The target is the core-binding (CB) domain of the tyrosine recombinase EUBREC_2677 from Agathobacter rectalis.

Target sequence: NNLQTHISSYLEYCLAQKRLDEKTIKAYRIDLIQFYNEISISDPCKIASYDLEKYIEKMHLKYKPKSVRRKIASIKAFFHYLE

Starting antibody Fv, with heavy and light chains each numbered sequentially: VH: EVKLVESEGGLVQPGSSMKFSCTASGFTSIFDEMAWVRQVPGKGLEWVANIDRIYGLADYLDSLKSRFIISRDNAKNILYLQMSSLKSEDTATYYCARLLMFENMLYWGQGTTLTVSS VL: DIVMTQSQKFMSTSVGDRVSVTCKASQNVLKNLAWYQQKPGQSPKALIYSASRRDSGVPDRFTGSGSGTDFTLTINNVQSEDLAYFCQQFDEGSITFGGGTKLEIK

Co-folded model of the target and the binder:
Amino acid sequence: NNLQTHISSYLEYCLAQKRLDEKTIKAYRIDLIQFYNEISISDPCKIASYDLEKYIEKMHLKYKPKSVRRKIASIKAFFHYLE
Amino acid sequence: EVKLVESEGGLVQPGSSMKFSCTASGFTSIFDEMAWVRQVPGKGLEWVANIDRIYGLADYLDSLKSRFIISRDNAKNILYLQMSSLKSEDTATYYCARLLMFENMLYWGQGTTLTVSS
Amino acid sequence: DIVMTQSQKFMSTSVGDRVSVTCKASQNVLKNLAWYQQKPGQSPKALIYSASRRDSGVPDRFTGSGSGTDFTLTINNVQSEDLAYFCQQFDEGSITFGGGTKLEIK
């Protein structure tokens, strides 16, 4: 249950499905890699709502609301893939 | 192990064009990018361009965008930098680099020197 | 653009000393900061990524700390070949480097 491995698998899944354009997949890659780097939890099953709320708060300190909404979308898509 | 080998450098006159190549070998992730970074003598490091390995989407230092083109041959693992309208301020050591996207960190080649002088 | 500032261009030190090299970002870069070492006549070599994580094979005498805008590379037991150190950030299509800090070994 390595978060990095799951992110890699999700991004490869996105490439294989060809449902998202290349700029969207690149944006998701940037967002999910950033998420991986900033969260301390390696097992995605142990990431609670509180952890996500803390991450989003950190993103709002640095990025405009539109960018944060995009980052939320990529995280939601990733966790939906894991279910 | 990642290995990056740049093509031979050169001495050219202002206004000339030059193309560098870089052969990459070793372990690679499809998500890592390739980059060119230059080091001007007596000055710091300056990012030139990077290119993703999946779609070939490139980003450039704005001031170089009109004169420099990054490209690649994925089948041969070769990275290129085409430089045109060269100026004396382009004199530098140019490094081929692998951008490790999960680490946001560079692995560097040995470097190749371009000298633009009359 | 995010400007990376290494305010100390030169630092005098001796073999065996403990030295701290600083790097300041003009904007919050979270933990997206790397450190490189460059010896004379050589290309930069990766030391630290994600502010505090050592690259494979890097001795534990190198430690990184900080987040946001203020970062430190601490070098214990300085050796005669420790020469120049650069910080680097990467944020969504932008890579910028600090100006470097050169150690002057006595």
């Amino acid at each position: 249950n390595n978060l990095q491995t799951h992110i890699s698998s999700y991004l490869e899944y996105c490439l294989a499905q060809k449902r998202l354009d290349e700029k969207t997949i690149k944006a998701y890659r940037i967002d999910l890699i950033q998420f991986y780097n900033e969260i301390s939890i390696s097992d995605p099953c142990k990431i609670a709502s509180y952890d996500l709320e803390k991450y989003i708060e950190k993103m709002h300190l640095k990025y405009k609301p539109k960018s944060v909404r995009r980052k939320i979308a990529s995280i939601k898509a990733f966790f939906h893939y894991l279910e | 192990e990642v290995k990056l080998v740049e093509s031979e450098g050169g001495l050219v006159q202002p206004g000339s064009s030059m193309k560098f190549s870089c052969t990459a070998s070793g372990f690679t992730s499809i998500f890592d990018e390739m980059a060119w970074v230059r080091q001007v003598p007596g000055k710091g490091l300056e990012w030139v361009a990077n290119i993703d390995r999946i779609y070939g989407l490139a980003d450039y230092l704005d001031s170089l965008k009109s004169r420099f083109i990054i490209s690649r041959d994925n089948a041969k693992n070769i990275l290129y930098l085409q430089m045109s309208s060269l100026k004396s301020e382009d004199t530098a050591t140019y490094y081929c680099a692998r951008l490790l996207m999960f680490e946001n960190m560079l692995y560097w080649g040995q470097g190749t020197t371009l000298t633009v002088s009359s | 653009d995010i400007v990376m500032t290494q305010s100390q261009k030169f630092m005098s030190t001796s073999v065996g000393d403990r030295v701290s090299v600083t790097c300041k970002a003009s904007q919050n870069v979270l933990k997206n900061l790397a450190w490189y070492q460059q010896k004379p006549g050589q290309s930069p070599k990766a030391l630290i990524y994600s502010a505090s994580r050592r690259d494979s094979g890097v001795p534990d005498r190198f430690t990184g700390s900080g987040s946001g805008t203020d970062f430190t590379l601490t070098i214990n037991n300085v050796q005669s070949e420790d020469l120049a150190y650069f910080c680097q950030q990467f944020d969504e299509g932008s890579i910028t480097f600090g100006g470097g800090t050169k150690l002057e070994i006595k």

All structures and effects described here came from computational prediction, and none was measured.

The first variant combined heavy E33->Q with heavy F102->Q and ranked lower than the starting design. Heavy E33 had formed a salt bridge with target R29, while heavy F102, in CDR-H3, had rested against target Q4, I7, I33 and Y36. Glutamine offers neither the charge nor the ring, but the variant could not be placed reliably, and the two costs could not be separated.

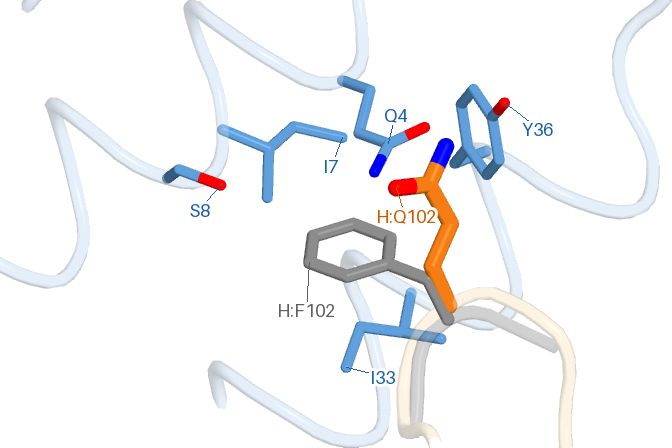
Heavy F102->Q overlaid on the earlier pose near target Q4, I7, I33 and Y36, with the old side chain gray, the new one orange and target residues blue. The close-ups each come from a single predicted structure, whose polar contacts are dashed; a bond that most other predictions lack is treated as absent in the text.

Heavy L57->I with light L30->F also came out behind in the prediction. Heavy L57 had only grazed the target, whereas light L30, in CDR-L1, had nestled among target E38, K58, M59 and K62. A rigid ring may have fitted that space poorly, although no dependable pose emerged to show it.

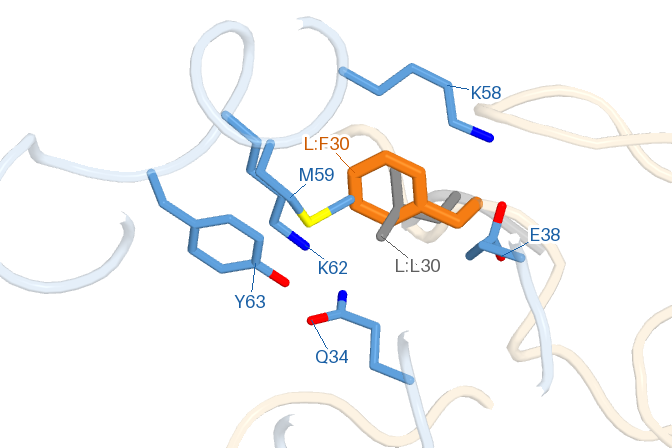
Light L30->F with target E38, K58, M59 and K62.

Heavy L57->G with light N32->E was predicted to strengthen binding and became the incumbent. Glycine gave up the leucine's faint contact with target E22 and K26. Light N32 had merely brushed the target, but the longer glutamate hydrogen-bonded to target N37. That bond plausibly helped, despite the like charge of target E38 nearby and the loss of a salt bridge between heavy D52 and target K26.

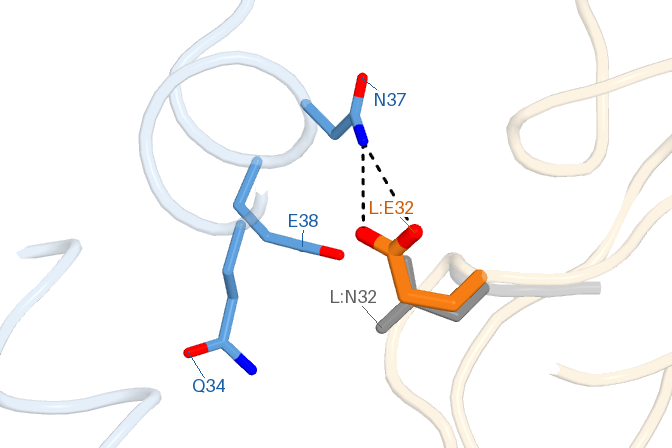
Light N32->E with target Q34, N37 and E38.

Pairing heavy F102->R with light K31->Y gave a variant that ranked far lower. It put a charge where the ring had met a largely nonpolar patch, and replaced a lysine that had lain against target E38. Either change could have been responsible, and the predicted arrangement was too uncertain to interpret.

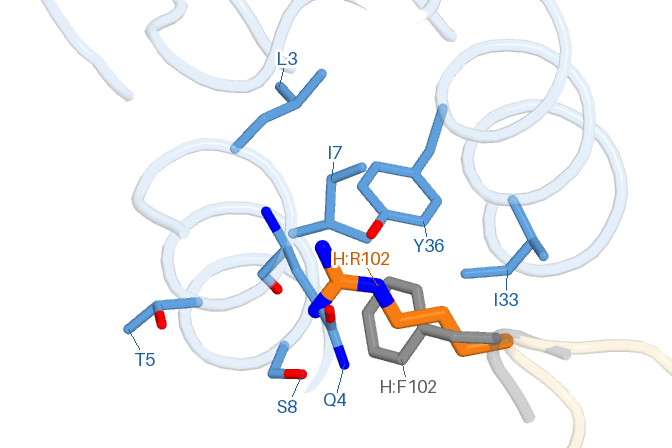
Heavy F102->R overlaid on the earlier pose near target Q4, I7, I33 and Y36.

Heavy F31->I with heavy Y55->F was predicted to weaken binding. In CDR-H1, heavy F31 had covered target L11, E12 and R29; isoleucine lost E12, though its backbone hydrogen-bonded to R29. In CDR-H2, the ring at heavy 55 kept target E22 but traded L15 for I25 and K26. The salt bridge from heavy D52 returned, yet apparently did not make up for the altered packing.

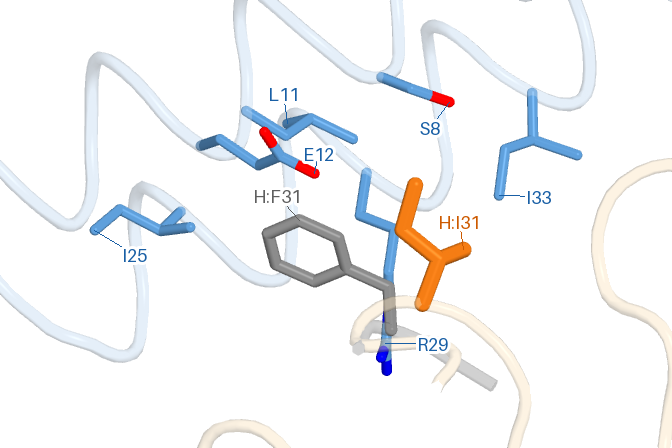
Heavy F31->I with target L11, E12 and R29.

Heavy I30->R with heavy G57->L came out ahead in the prediction, and both changes joined light E32 in the incumbent. Heavy I30 had hardly reached target E12 and L15, whereas arginine formed a salt bridge with E12. The restored leucine settled against target E22 and K23, where glycine had made no lasting contact. Both the charge pair and the added packing may have contributed.

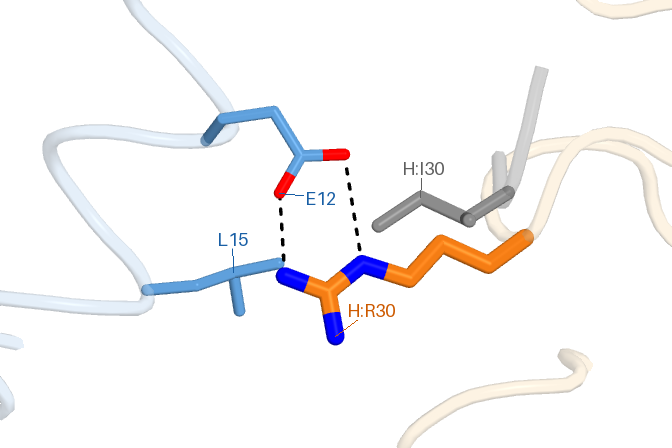
Heavy I30->R with target E12 and L15.

Light V29->I with light F90->W ranked far lower. Light 29 skimmed target K62 before and after, and neither ring at light 90 held a contact. Elsewhere, light K31 and E32 lost hydrogen bonds to target S40 and N37, and light E92 left target Y63. The extra bulk may have displaced the light-chain loops.

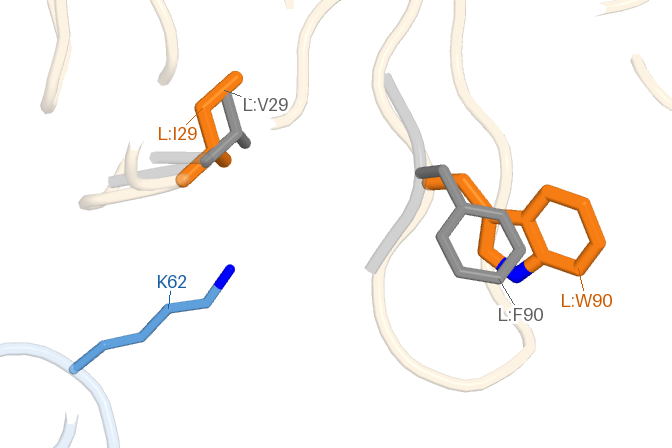
Light V29->I and light F90->W with target K62.

On its own, light K31->N left predicted binding about the same, and the incumbent stayed. Asparagine kept the backbone hydrogen bond and packing with target E38, and exchanged a hydrogen bond to target S40 for another to E38. The positive charge therefore seemed dispensable.

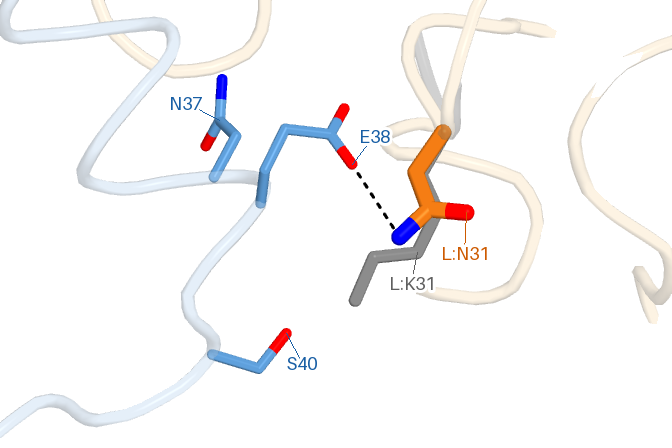
Light K31->N with target N37, E38 and S40.

Heavy Y55->H together with light K31->N ranked level with the incumbent and was not retained. Histidine stayed against target E22 but lost L15, while asparagine kept only the backbone bond to target E38. Since the light-chain change had been neutral alone, heavy 55 appeared to tolerate a smaller, polar ring.

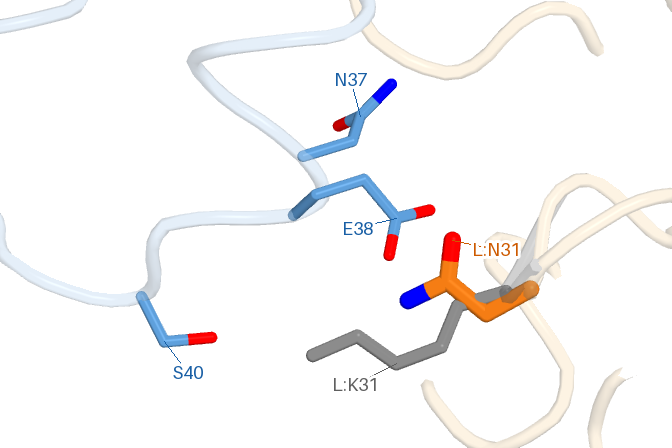
Light K31->N with target N37, E38 and S40.

Heavy T28->I with light F90->W came out behind in the prediction. Heavy 28 had no persistent contact in either form, and the tryptophan now reached target I30. These contacts did not explain the decline, although both variants carrying light W90 had ranked lower.

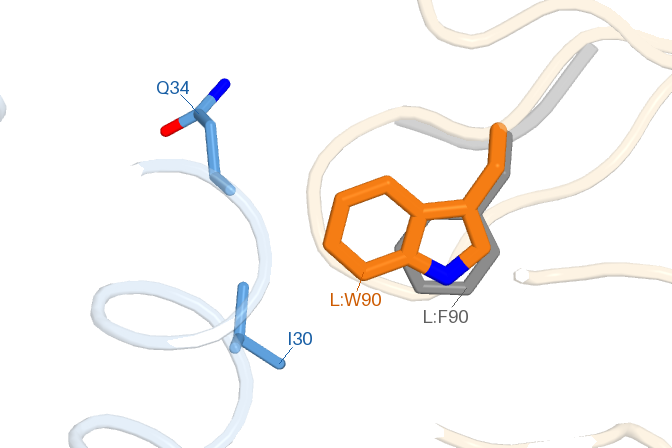
Light F90->W with target I30 and Q34.

The single change heavy F102->I was predicted to weaken binding greatly. Phenylalanine had spanned target Q4, I7, I33 and Y36, and with isoleucine the antibody found no convincing position. Hydrophobicity alone was evidently insufficient; the patch probably needed the reach and flat face of an aromatic ring.

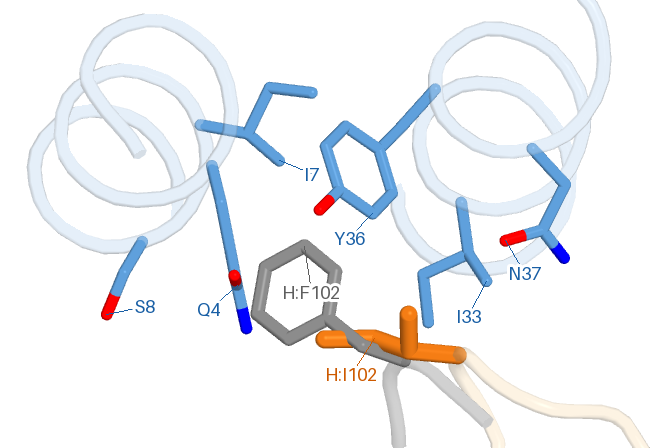
Heavy F102->I with target Q4, I7, I33 and Y36.

A variant carrying heavy F31->D and light E92->Y ranked far lower. Aspartate brought a negative charge to the ring's site on target L11, E12, L15 and R29. Tyrosine removed the charge with which light E92, in CDR-L3, had bridged to target R70 and K71. Both were plausible liabilities, but no trustworthy pose was available to distinguish them.

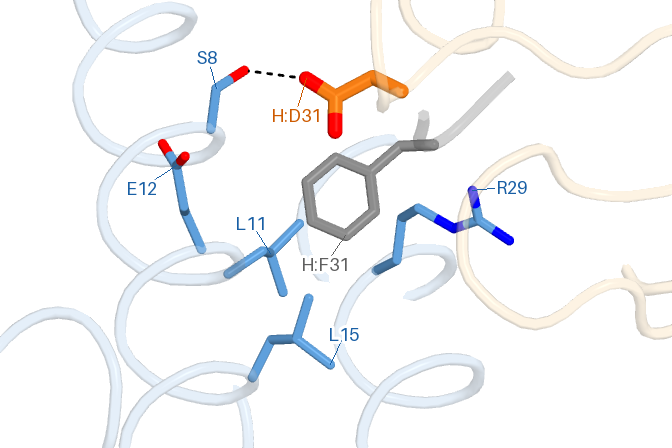
Heavy F31->D with target L11, E12, L15 and R29.

Heavy F31->R with light L30->Y fell far behind in the prediction, again without a well-defined complex. Arginine replaced the ring beside the positively charged target R29, and tyrosine replaced a leucine surrounded by target Q34, E38, K58, M59 and K62. Repulsion at the first site or crowding at the second could have accounted for the result.

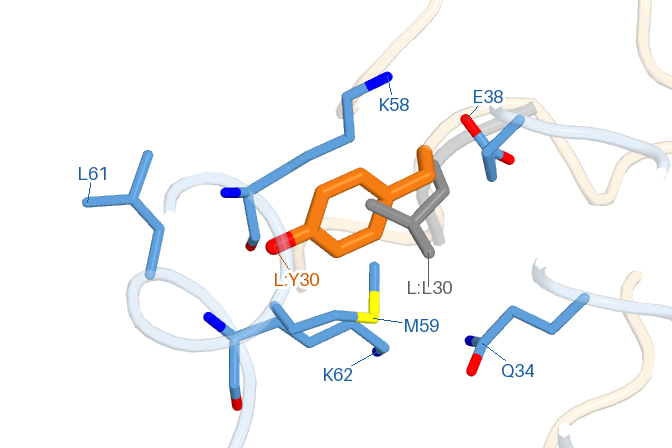
Light L30->Y overlaid on the earlier pose near target E38, K58, M59 and K62.

Heavy R30->L with light G93->K was predicted to weaken binding sharply. Leucine gave up the salt bridge to target E12 for a marginal contact with L15, and lysine found no stable partner where glycine had brushed target I30. Light D91 also lost its bonds to target K62 and Y63, and light E32 its bond to target N37. Polar contacts thus suffered on both chains, and neither change could be singled out.

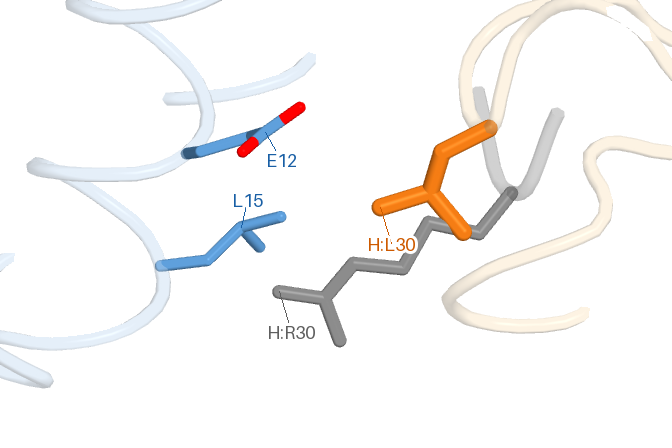
Heavy R30->L with target E12 and L15.

Light D91->Y, made alone, ranked far lower. Aspartate had formed a salt bridge with target K62 and a hydrogen bond with Y63; tyrosine simply leaned on both. Light E32 picked up K62 and Q34 of the target, but light N28 and K31 lost hydrogen bonds. The site appeared to prefer a compact acid to a larger contact surface.

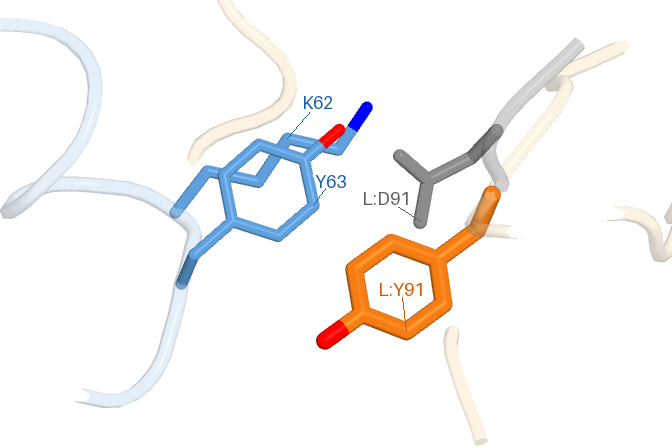
Light D91->Y with target K62 and Y63.

Heavy L100->V was predicted to strengthen binding and was adopted into the incumbent. Neither side chain at this CDR-H3 position made sustained contact with the target. Heavy E33 gained packing against target R29, while heavy F102 lost its backbone hydrogen bond to target N37. The smaller residue may have let the loop settle differently, but the contacts gave no clear explanation.

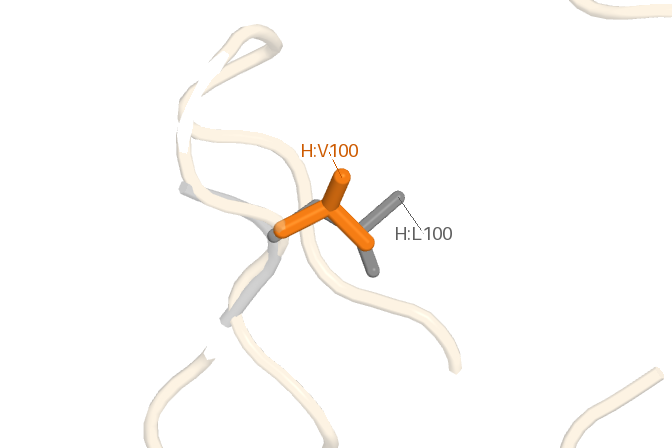
Heavy L100->V, with no target residue close enough to be drawn.

Heavy F102->W ranked about equal, leaving the incumbent in place. Tryptophan covered the same target residues, Q4, I7, I33 and Y36, although heavy E33 and M101 lost packing against target R29 and L11, respectively. Set beside the isoleucine result, this supported a preference for an aromatic ring, with no benefit from a larger one.

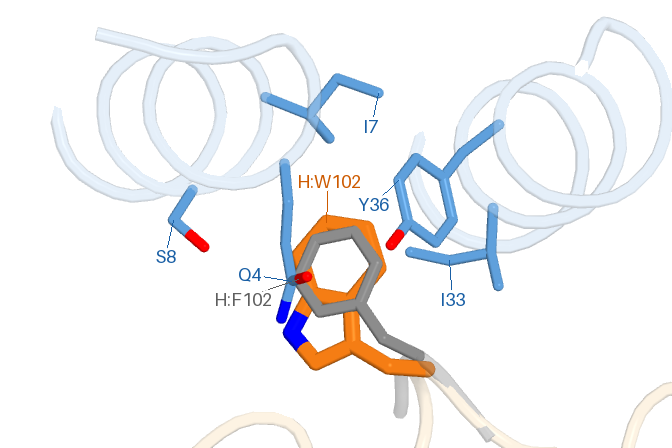
Heavy F102->W with target Q4, I7, I33 and Y36.

Heavy F31->V with light K31->N came out far behind in the prediction. Of the ring's target partners, L11, E12, L15 and R29, valine retained only R29, and heavy M101 also lost target L11. The asparagine still made hydrogen bonds, to target N37 and E38. Because that change had been neutral in an earlier incumbent, the smaller side chain at heavy 31 was the likelier cause.

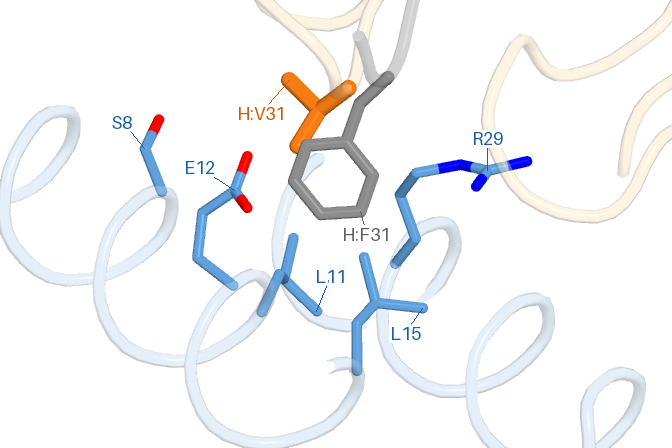
Heavy F31->V with target L11, E12, L15 and R29.

The best design overall carried heavy I30->R, heavy L100->V and light N32->E, with heavy 57 back at its original leucine. It ranked far higher than the start, and its interface was predicted with moderate confidence.

Final sequence: VH: EVKLVESEGGLVQPGSSMKFSCTASGFTSRFDEMAWVRQVPGKGLEWVANIDRIYGLADYLDSLKSRFIISRDNAKNILYLQMSSLKSEDTATYYCARLVMFENMLYWGQGTTLTVSS VL: DIVMTQSQKFMSTSVGDRVSVTCKASQNVLKELAWYQQKPGQSPKALIYSASRRDSGVPDRFTGSGSGTDFTLTINNVQSEDLAYFCQQFDEGSITFGGGTKLEIK

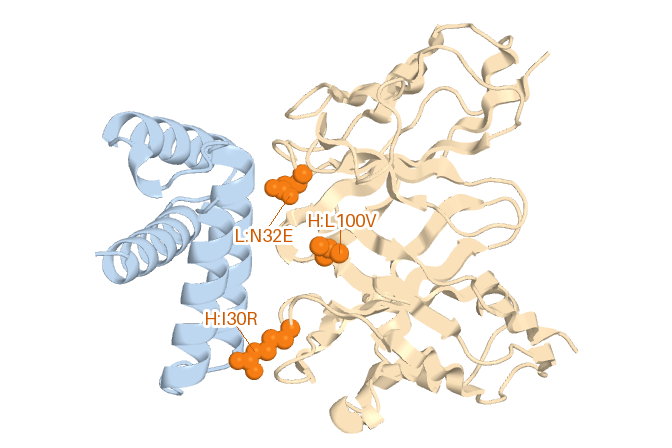
The whole final complex, with the target pale blue, the binder pale orange and side chains that differ from the start as orange spheres.

Against this target, the predictions favored two aromatic anchors: phenylalanine or tryptophan at heavy 102, over target Q4, I7, I33 and Y36, and phenylalanine at heavy 31, over target L11, E12, L15 and R29. Around them they favored complementary charges, most clearly light D91 against target K62 and Y63. Support from paired changes was less direct for heavy R30 against target E12, heavy E33 against R29, light E92 against R70 and K71, and the hydrogen bond from light E32 to N37. Leucine suited light 30, valine was preferred to leucine at heavy 100, and light 31 and heavy 55 accepted polar alternatives.

The predictions argued against smaller aliphatic, polar or charged replacements for either anchor, and against trading salt bridges for bulk. Rings at light 30 and tryptophan at light 90 also appeared only in lower-ranked variants, though always alongside another change.